Designing a minibinder against a DUF4258 protein

The starting design is an 83-residue minibinder, modelled against a DUF4258 domain-containing protein from Hyphomicrobiales. All structures and binding effects described here are computed predictions, not measurements.

Target sequence: MAFENEAGRLRRIARRGTIFFTNHAEIERKKDGIEKLDVINVLGRCTVSLVEVNKENGEEEWRAEGTDNDGRKITAVVVAYEDVAEVKIVTTWANKK

Starting design: MEIVKDVDFTRDLEGMKPDDDEDVEKALELLRRIIESLRSNGPDEIYIFLRVKEKQYKLAKRLIRAVKESGDPNVNVYIVLED

Predicted structure:
């Protein structure tokens, strides 16, 4: 089931806050031919399908999902830092068709 | 029309302090020159991805906030962290 509150908060931060890509996210997006702007656009209209805590660092990770303009399903794992209006993009990939 | 520009600031920001207003103004001037260069070519939307080191992140945030405060809705600036 979708996390509608998280999705709304994520879309708001994506519009008004700061978005940053980790080096790992850059490596992963390039593997699947995903452009940085594709990820930004997905975050602006995404659903959130999973919320779970990363056991290694204690951060709450949100799995955001959306479609690019070519119809590919894009997934991004993000951390939302709502108090400072920031979103870290941890990793991203495209589902195969 | 959109333009996407990757800008590597890792060397330009080297040694700059995020709490030093003169450093912030110097860095902002560099970013504004890039924005004006892109705008003079006539795009409707500008997307800039700033590559910075993790230790430069606070400074990069100040730059992004300053650009947003200038009120140009067609300029969007994002961060890419160097490992």
């Amino acid at each position: 089931m979708a996390f509608e509150n998280e999705a709304g908060r994520l879309r708001r931060i994506a519009r008004r806050g700061t978005i940053f890509f980790t080096n790992h996210a850059e490596i992963e997006r390039k593997k699947d031919g995903i452009e940085k702007l594709d990820v930004i656009n997905v975050l602006g209209r995404c659903t959130v399908s999973l919320v779970e805590v990363n056991k290694e660092n204690g951060e709450e990770e949100w799995r955001a999902e959306g479609t690019d303009n070519d119809g590919r399903k894009i997934t991004a794992v993000v951390v939302a830092y709502e108090d400072v209006a920031e979103v870290k993009i941890v990793t991203t990939w495209a589902n195969k068709k | 029309m959109e333009i996407v520009k990757d800008v590597d600031f890792t060397r330009d920001l080297e040694g700059m302090k995020p709490d030093d207003d003169e450093d912030v103004e110097k860095a902002l001037e560099l970013l504004r020159r890039i924005i004006e260069s892109l705008r003079s070519n006539g795009p409707d939307e500008i997307y800039i991805f700033l590559r910075v080191k993790e230790k430069q992140y606070k400074l990069a945030k100040r730059l992004i906030r300053a650009v947003k405060e200038s009120g140009d809705p067609n300029v969007n600036v994002y961060i890419v962290l160097e490992d």

The binder's third strand pairs with a target strand, its Ile79 and Leu81 making backbone hydrogen bonds to the target's Ile19 and Phe21. On one side, binder Tyr47, Phe49, Tyr78 and Val80 cover a patch including target Ile19, Phe21, Leu37 and Ile40. On the other, the binder's second helix faces target Phe20 and Glu86. This design is the current lead at the outset.

By the model's reckoning, the I79K variant is a far weaker binder than the current lead. Lysine keeps the strand pairing and the contact with target Phe20, and adds a salt bridge to target Glu86, though binder Lys61 no longer rests against that glutamate. The bridge probably cannot repay the cost of putting a charge in a hydrophobic spot.

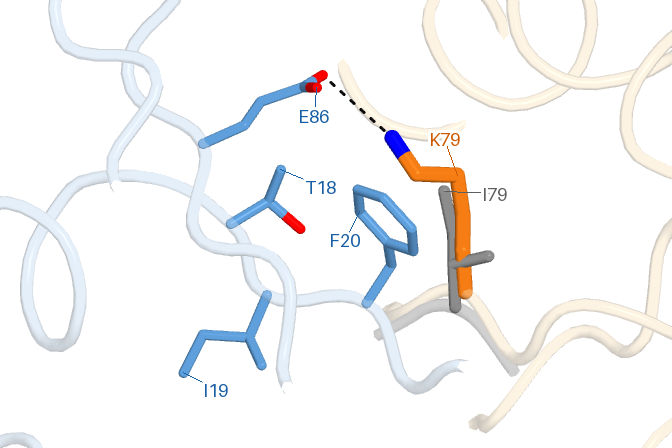
I79K near target Thr18, Ile19, Phe20 and Glu86, with the old side chain gray, the new one orange and target residues blue. Only one of the repeated predictions is pictured each time, with dashes for its possible hydrogen bonds; the text follows the consensus of the predictions, so the two can differ.

Consider I64S, which is predicted to improve binding. Ile64, in the second helix, only grazes target Thr18, and serine makes no lasting contact. Binder Arg65 gains hydrogen bonds to target Thr18 and the backbone of Val84 and Ala85, while binder Lys68 loses its bonds to the backbone of target Arg16 and Gly17. The smaller residue may let the helix settle differently. This design becomes the current lead.

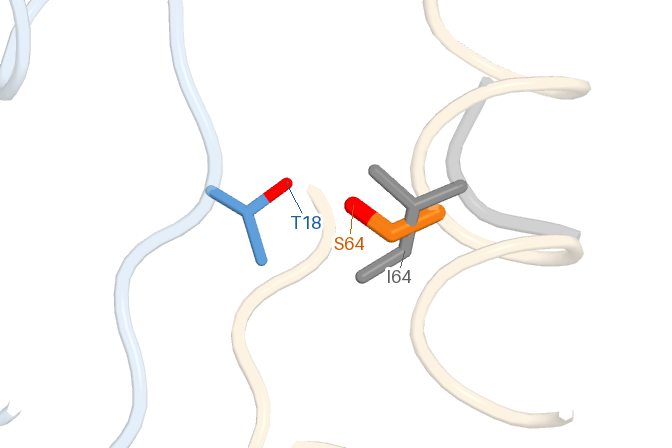
I64S beside target Thr18.

The predicted verdict on Y78Q is much weaker binding. The third-strand tyrosine lies against target Ile19 and Ile40, whereas glutamine offers only a hydrogen bond to the Ile19 backbone. Neighbouring contacts shift too, with binder Phe49 leaving target Leu37. A flexible polar side chain seems a poor cover for these isoleucines.

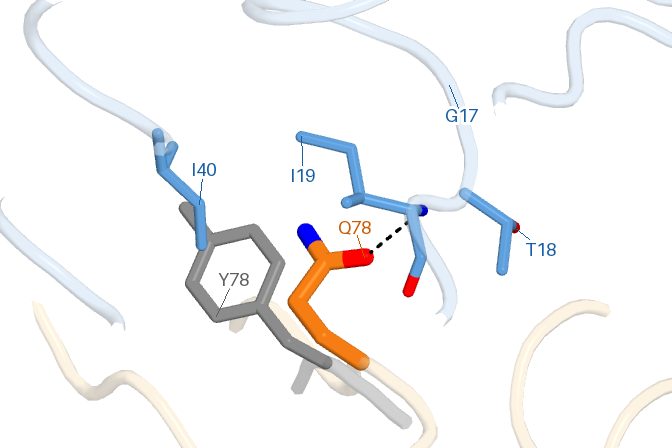
Y78Q with target Gly17, Thr18, Ile19 and Ile40.

The model rates the N76F variant about as good a binder as the current lead. Neither residue at this third-strand position engages the target steadily, so the ring adds no evident grip. The lead keeps Asn76.

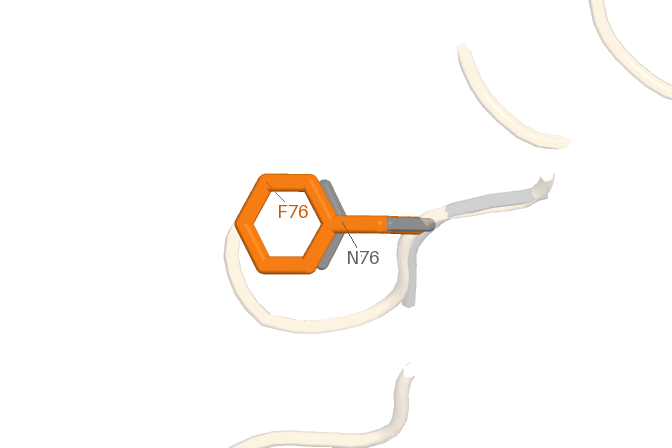
N76F, with no target residue close enough to draw.

Take D6W, Y57L and Y78W together, which are expected to worsen binding greatly. In the lead, Asp6 forms a salt bridge with target Lys36, Tyr57 touches target Phe20 and hydrogen-bonds to Glu86, and Tyr78 covers the isoleucines. The variant has no reliable modelled placement, so its contacts cannot be read and no single mutation can be blamed.

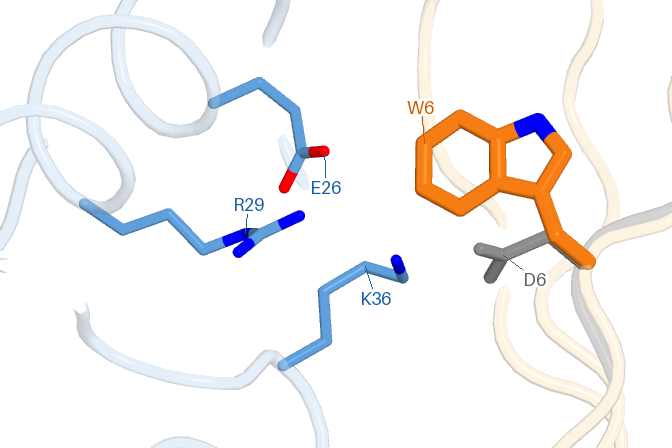
D6W near target Glu26, Arg29 and Lys36, with the variant laid onto the earlier design's pose.

For Y47R, I79Q and L81I combined, the computed verdict is sharply worsened binding. Binder Tyr47 normally meets target Leu37, while Ile79 and Leu81 flank target Phe20. Again the model cannot place the binder with confidence. Making two hydrophobic contact residues polar is a plausible cause, but the mutations are not separated.

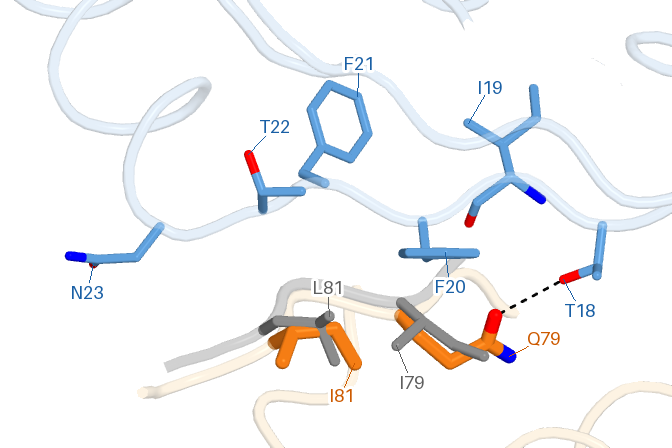
I79Q and L81I along the target stretch from Thr18 to Asn23.

By the model's reckoning, D20N roughly matches the current lead. This binder loop position has no sustained target contact with or without its charge, and the mutation is not kept.

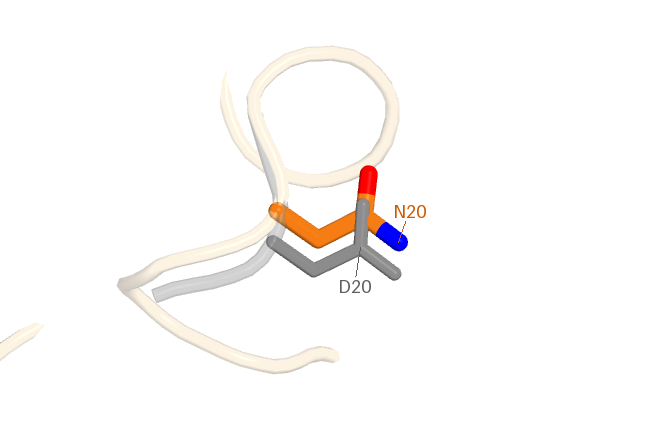
D20N, with no target residue near enough to show.

Consider E22K, Y57L and E82I, which together are predicted to strengthen binding. Binder position 22, in the first helix, stays clear of the target, and loop position 82 still just brushes target Asn23. Leu57 keeps the tyrosine's contact with target Phe20 but gives up Glu86. Binder Lys61 now also reaches Phe20, and binder Arg65 trades its bonds to target Thr18 and Ala85 for a salt bridge with Glu86. Binder Arg51 ends up near the like-charged target Lys30. The rearrangement around Phe20 and Glu86 may explain the gain, though no mutation can be credited alone. All three enter the current lead.

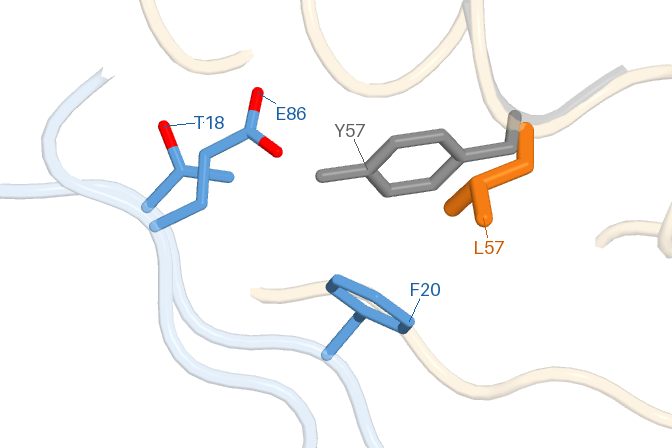
Y57L with target Thr18, Phe20 and Glu86.

The predicted verdict on L81Y is weaker binding. Leu81 now sits against target Phe20 and Thr22, with backbone bonds to Phe21 and Asn23. Tyrosine retains all this and also touches Phe21, so the contacts do not explain the decline. The ring may simply fit less comfortably.

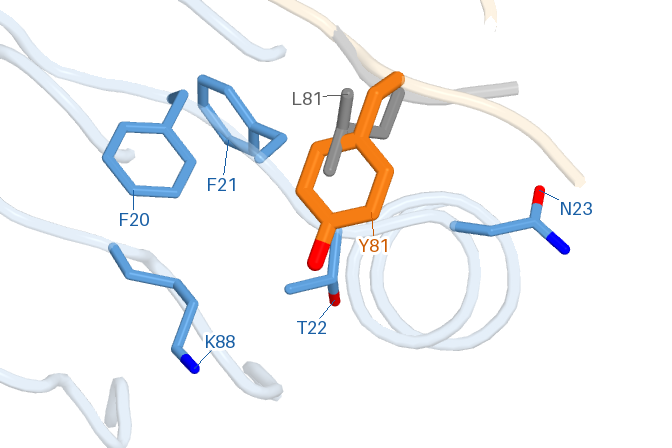
L81Y among target Phe20, Phe21, Thr22, Asn23 and Lys88.

In the model, the D6S variant binds about as well as the current lead. The first-strand salt bridge to target Lys36 becomes a hydrogen bond, and binder Lys61 picks up a contact with target Thr18. A neutral polar partner apparently suffices for Lys36, but the lead retains Asp6.

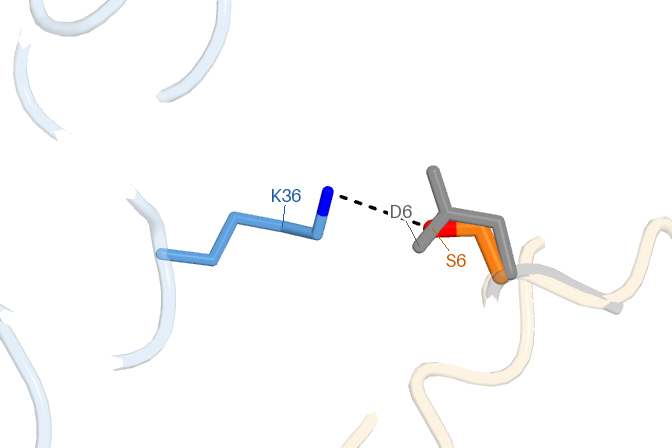
D6S beside target Lys36.

Consider Y78F, which is expected to leave binding much as it is. Phenylalanine covers target Ile19 and Ile40 just as tyrosine does. Set beside the glutamine result, this suggests that the ring matters and the hydroxyl is dispensable. Tyr78 stays.

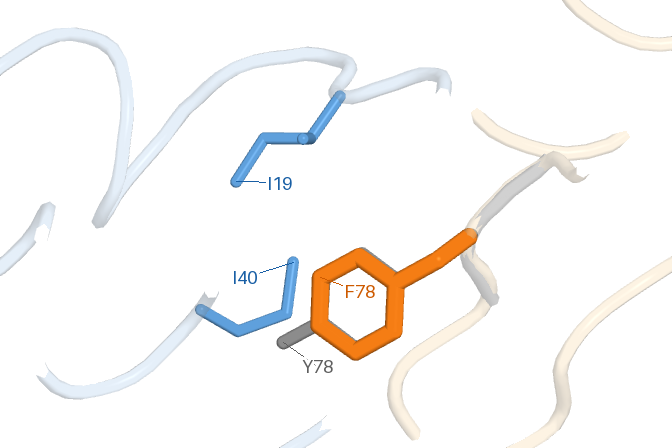
Y78F with target Ile19 and Ile40.

For E2F, K68Q and L81W, the computed verdict is a large loss of binding. Phe2, in the first strand, settles against target Leu37, which the glutamate scarcely reached. Gln68 replaces lysine's packing against target Arg16 with a bond to its backbone. Trp81 keeps leucine's contacts, but binder Leu57 loses target Phe20. Crowding by tryptophan would echo L81Y, although the other mutations may contribute.

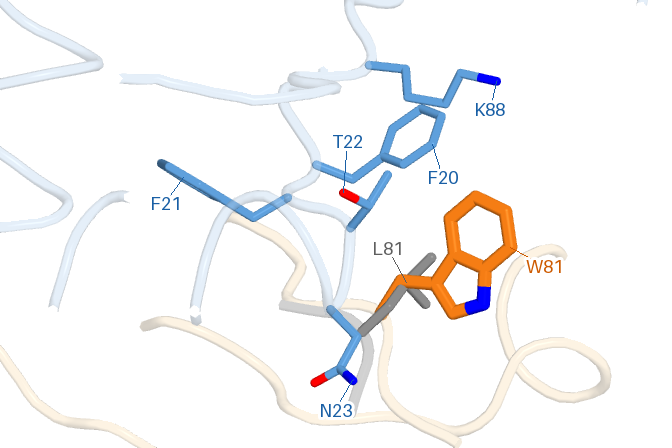
L81W among target Phe20, Phe21, Thr22, Asn23 and Lys88.

By the model's reckoning, the variant with R51Y, K68R and V80L is on a par with the current lead. Tyr51, in the second strand, removes the positive charge near target Lys30 and hydrogen-bonds to target Glu26. Arg68 stays against target Arg16 and bonds to the backbone there and at Arg15. Leu80 adds target Phe21 to valine's contacts with Glu26 and Lys36, but binder Phe49 loses Phe21. Gains and losses may cancel, and the lead is unchanged.

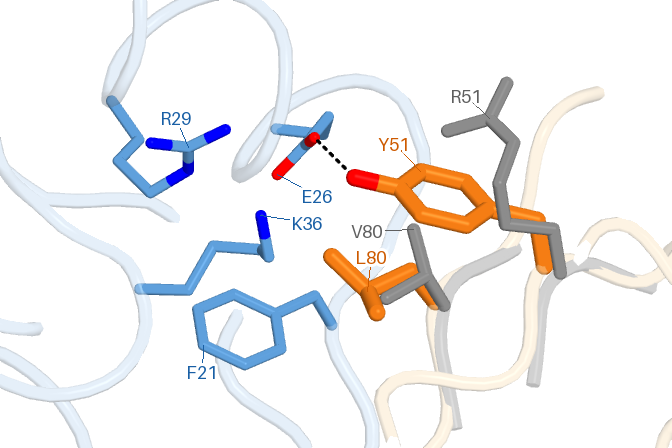
V80L and R51Y with target Phe21, Glu26, Arg29 and Lys36.

Consider F49L, which is predicted to weaken binding severely. From the second strand, Phe49 spans target Phe21, Lys36 and Ile40. With leucine, the model finds no dependable arrangement of the complex. Hydrophobicity alone appears insufficient here, perhaps because the site needs the ring's reach and flat face.

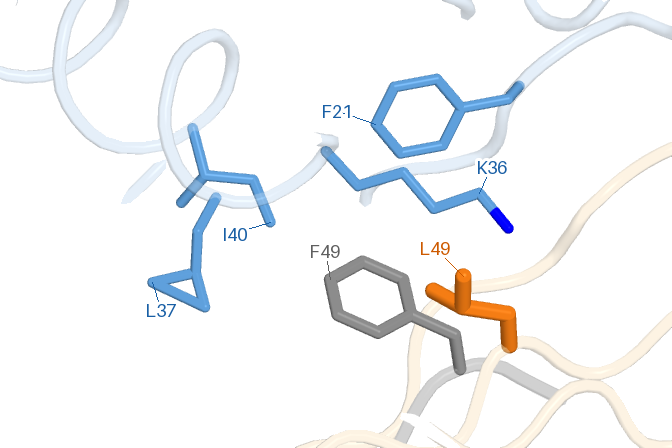
F49L facing target Phe21, Lys36, Leu37 and Ile40.

The predicted verdict on E2L, K68H and I79F is much weaker binding. Leu2 gains a firmer contact with target Leu37, while His68 nearly loses target Arg16. Phe79 preserves isoleucine's contacts and adds target Thr18, yet binder Leu57 again parts from target Phe20. A larger residue at 79 may crowd that site, but this design does not isolate it.

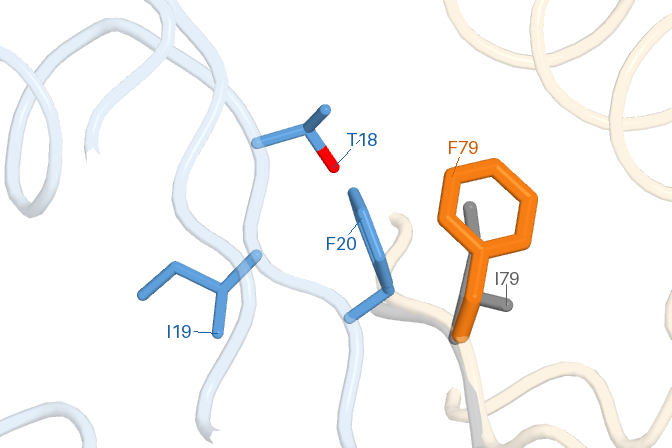
I79F with target Thr18, Ile19 and Phe20.

The model puts the R65F variant about level with the current lead. The salt bridge to target Glu86 disappears, and the ring instead lies across target Gly17, Thr18, Ala85 and Glu86, while binder Ser64 bonds to Thr18. The new contacts seem to offset the lost charge pair. The lead keeps Arg65.

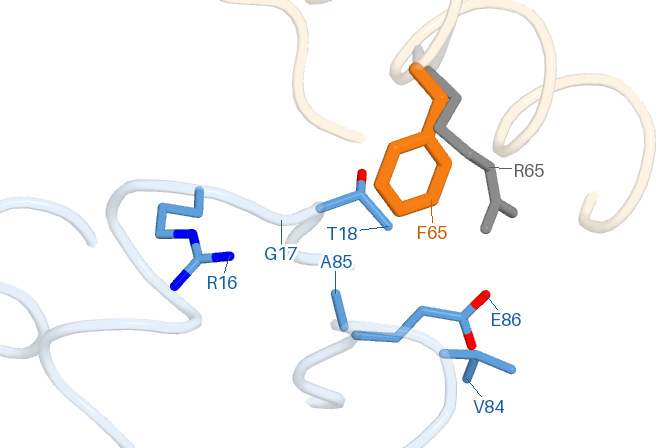
R65F near target Gly17, Thr18, Ala85 and Glu86.

Take F49P, which is expected to reduce binding greatly. The aromatic ring that meets target Phe21, Lys36 and Ile40 is gone, and the binder's placement becomes uncertain. As with leucine, losing the ring is a likely cause, and proline may also distort the strand.

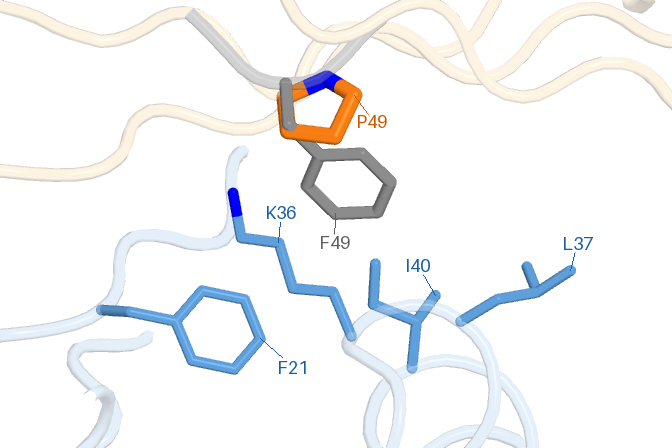
F49P facing target Phe21, Lys36, Leu37 and Ile40.

For Y47W, R65Y and K68R together, the computed verdict is weaker binding. Trp47 meets target Leu37 as tyrosine did, and Arg68 extends lysine's contact with target Arg16 to Gly17, bonding to both backbones. Tyr65 drops the salt bridge to target Glu86 and, unlike phenylalanine, finds no stable contact in exchange. That uncompensated loss could explain the result, though it is not tested alone.

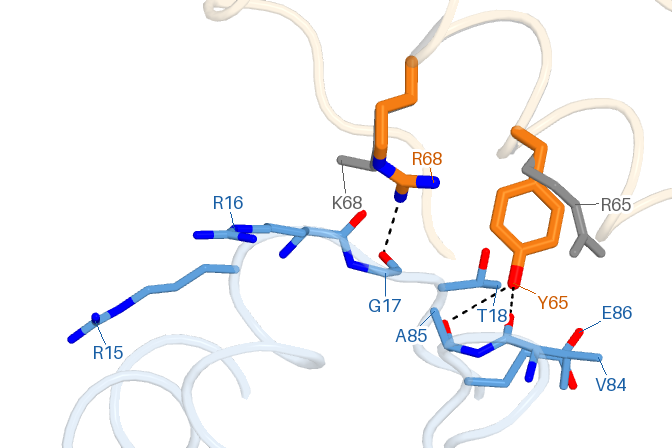
K68R and R65Y near target Arg15, Arg16, Gly17 and Glu86.

The best design overall carries E22K, Y57L, I64S and E82I. It is predicted to bind far better than the starting design, with a confidently modelled interface.

Final design: MEIVKDVDFTRDLEGMKPDDDKDVEKALELLRRIIESLRSNGPDEIYIFLRVKEKQLKLAKRLSRAVKESGDPNVNVYIVLID

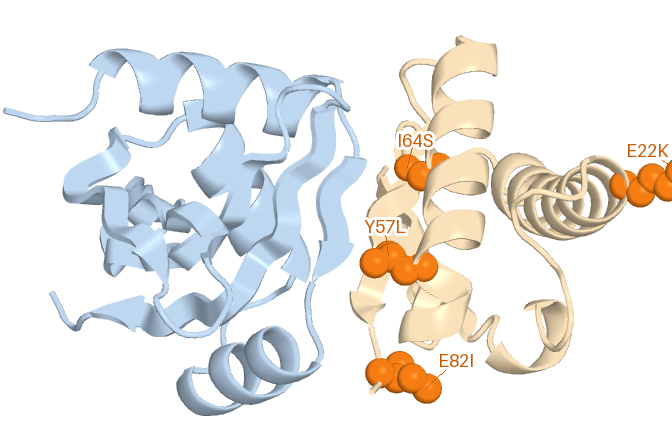
The final complex, with the target pale blue, the binder pale orange and side chains that differ from the start shown as orange spheres.

The predictions favor a binder that pairs its strand with the target's Ile19 to Asn23 stretch and supplies well-fitted hydrophobic side chains on both sides. Toward target Phe21, Lys36 and Ile40, they favor phenylalanine at binder position 49. Over target Ile19 and Ile40, they favor tyrosine or phenylalanine at 78. Around target Phe20, they favor Ile79 and Leu81, with leucine at 57 in the best combination and a small serine further along the helix at 64.

The rim is more forgiving in the model. Aspartate or serine at binder position 6 suits target Lys36, and arginine or phenylalanine at 65 suits the surface around target Glu86. The predictions argue against lysine at 79, glutamine at 78, leucine or proline at 49 and large rings at 81, and they do not reliably reward extra contacts when the fit of these central residues is disturbed.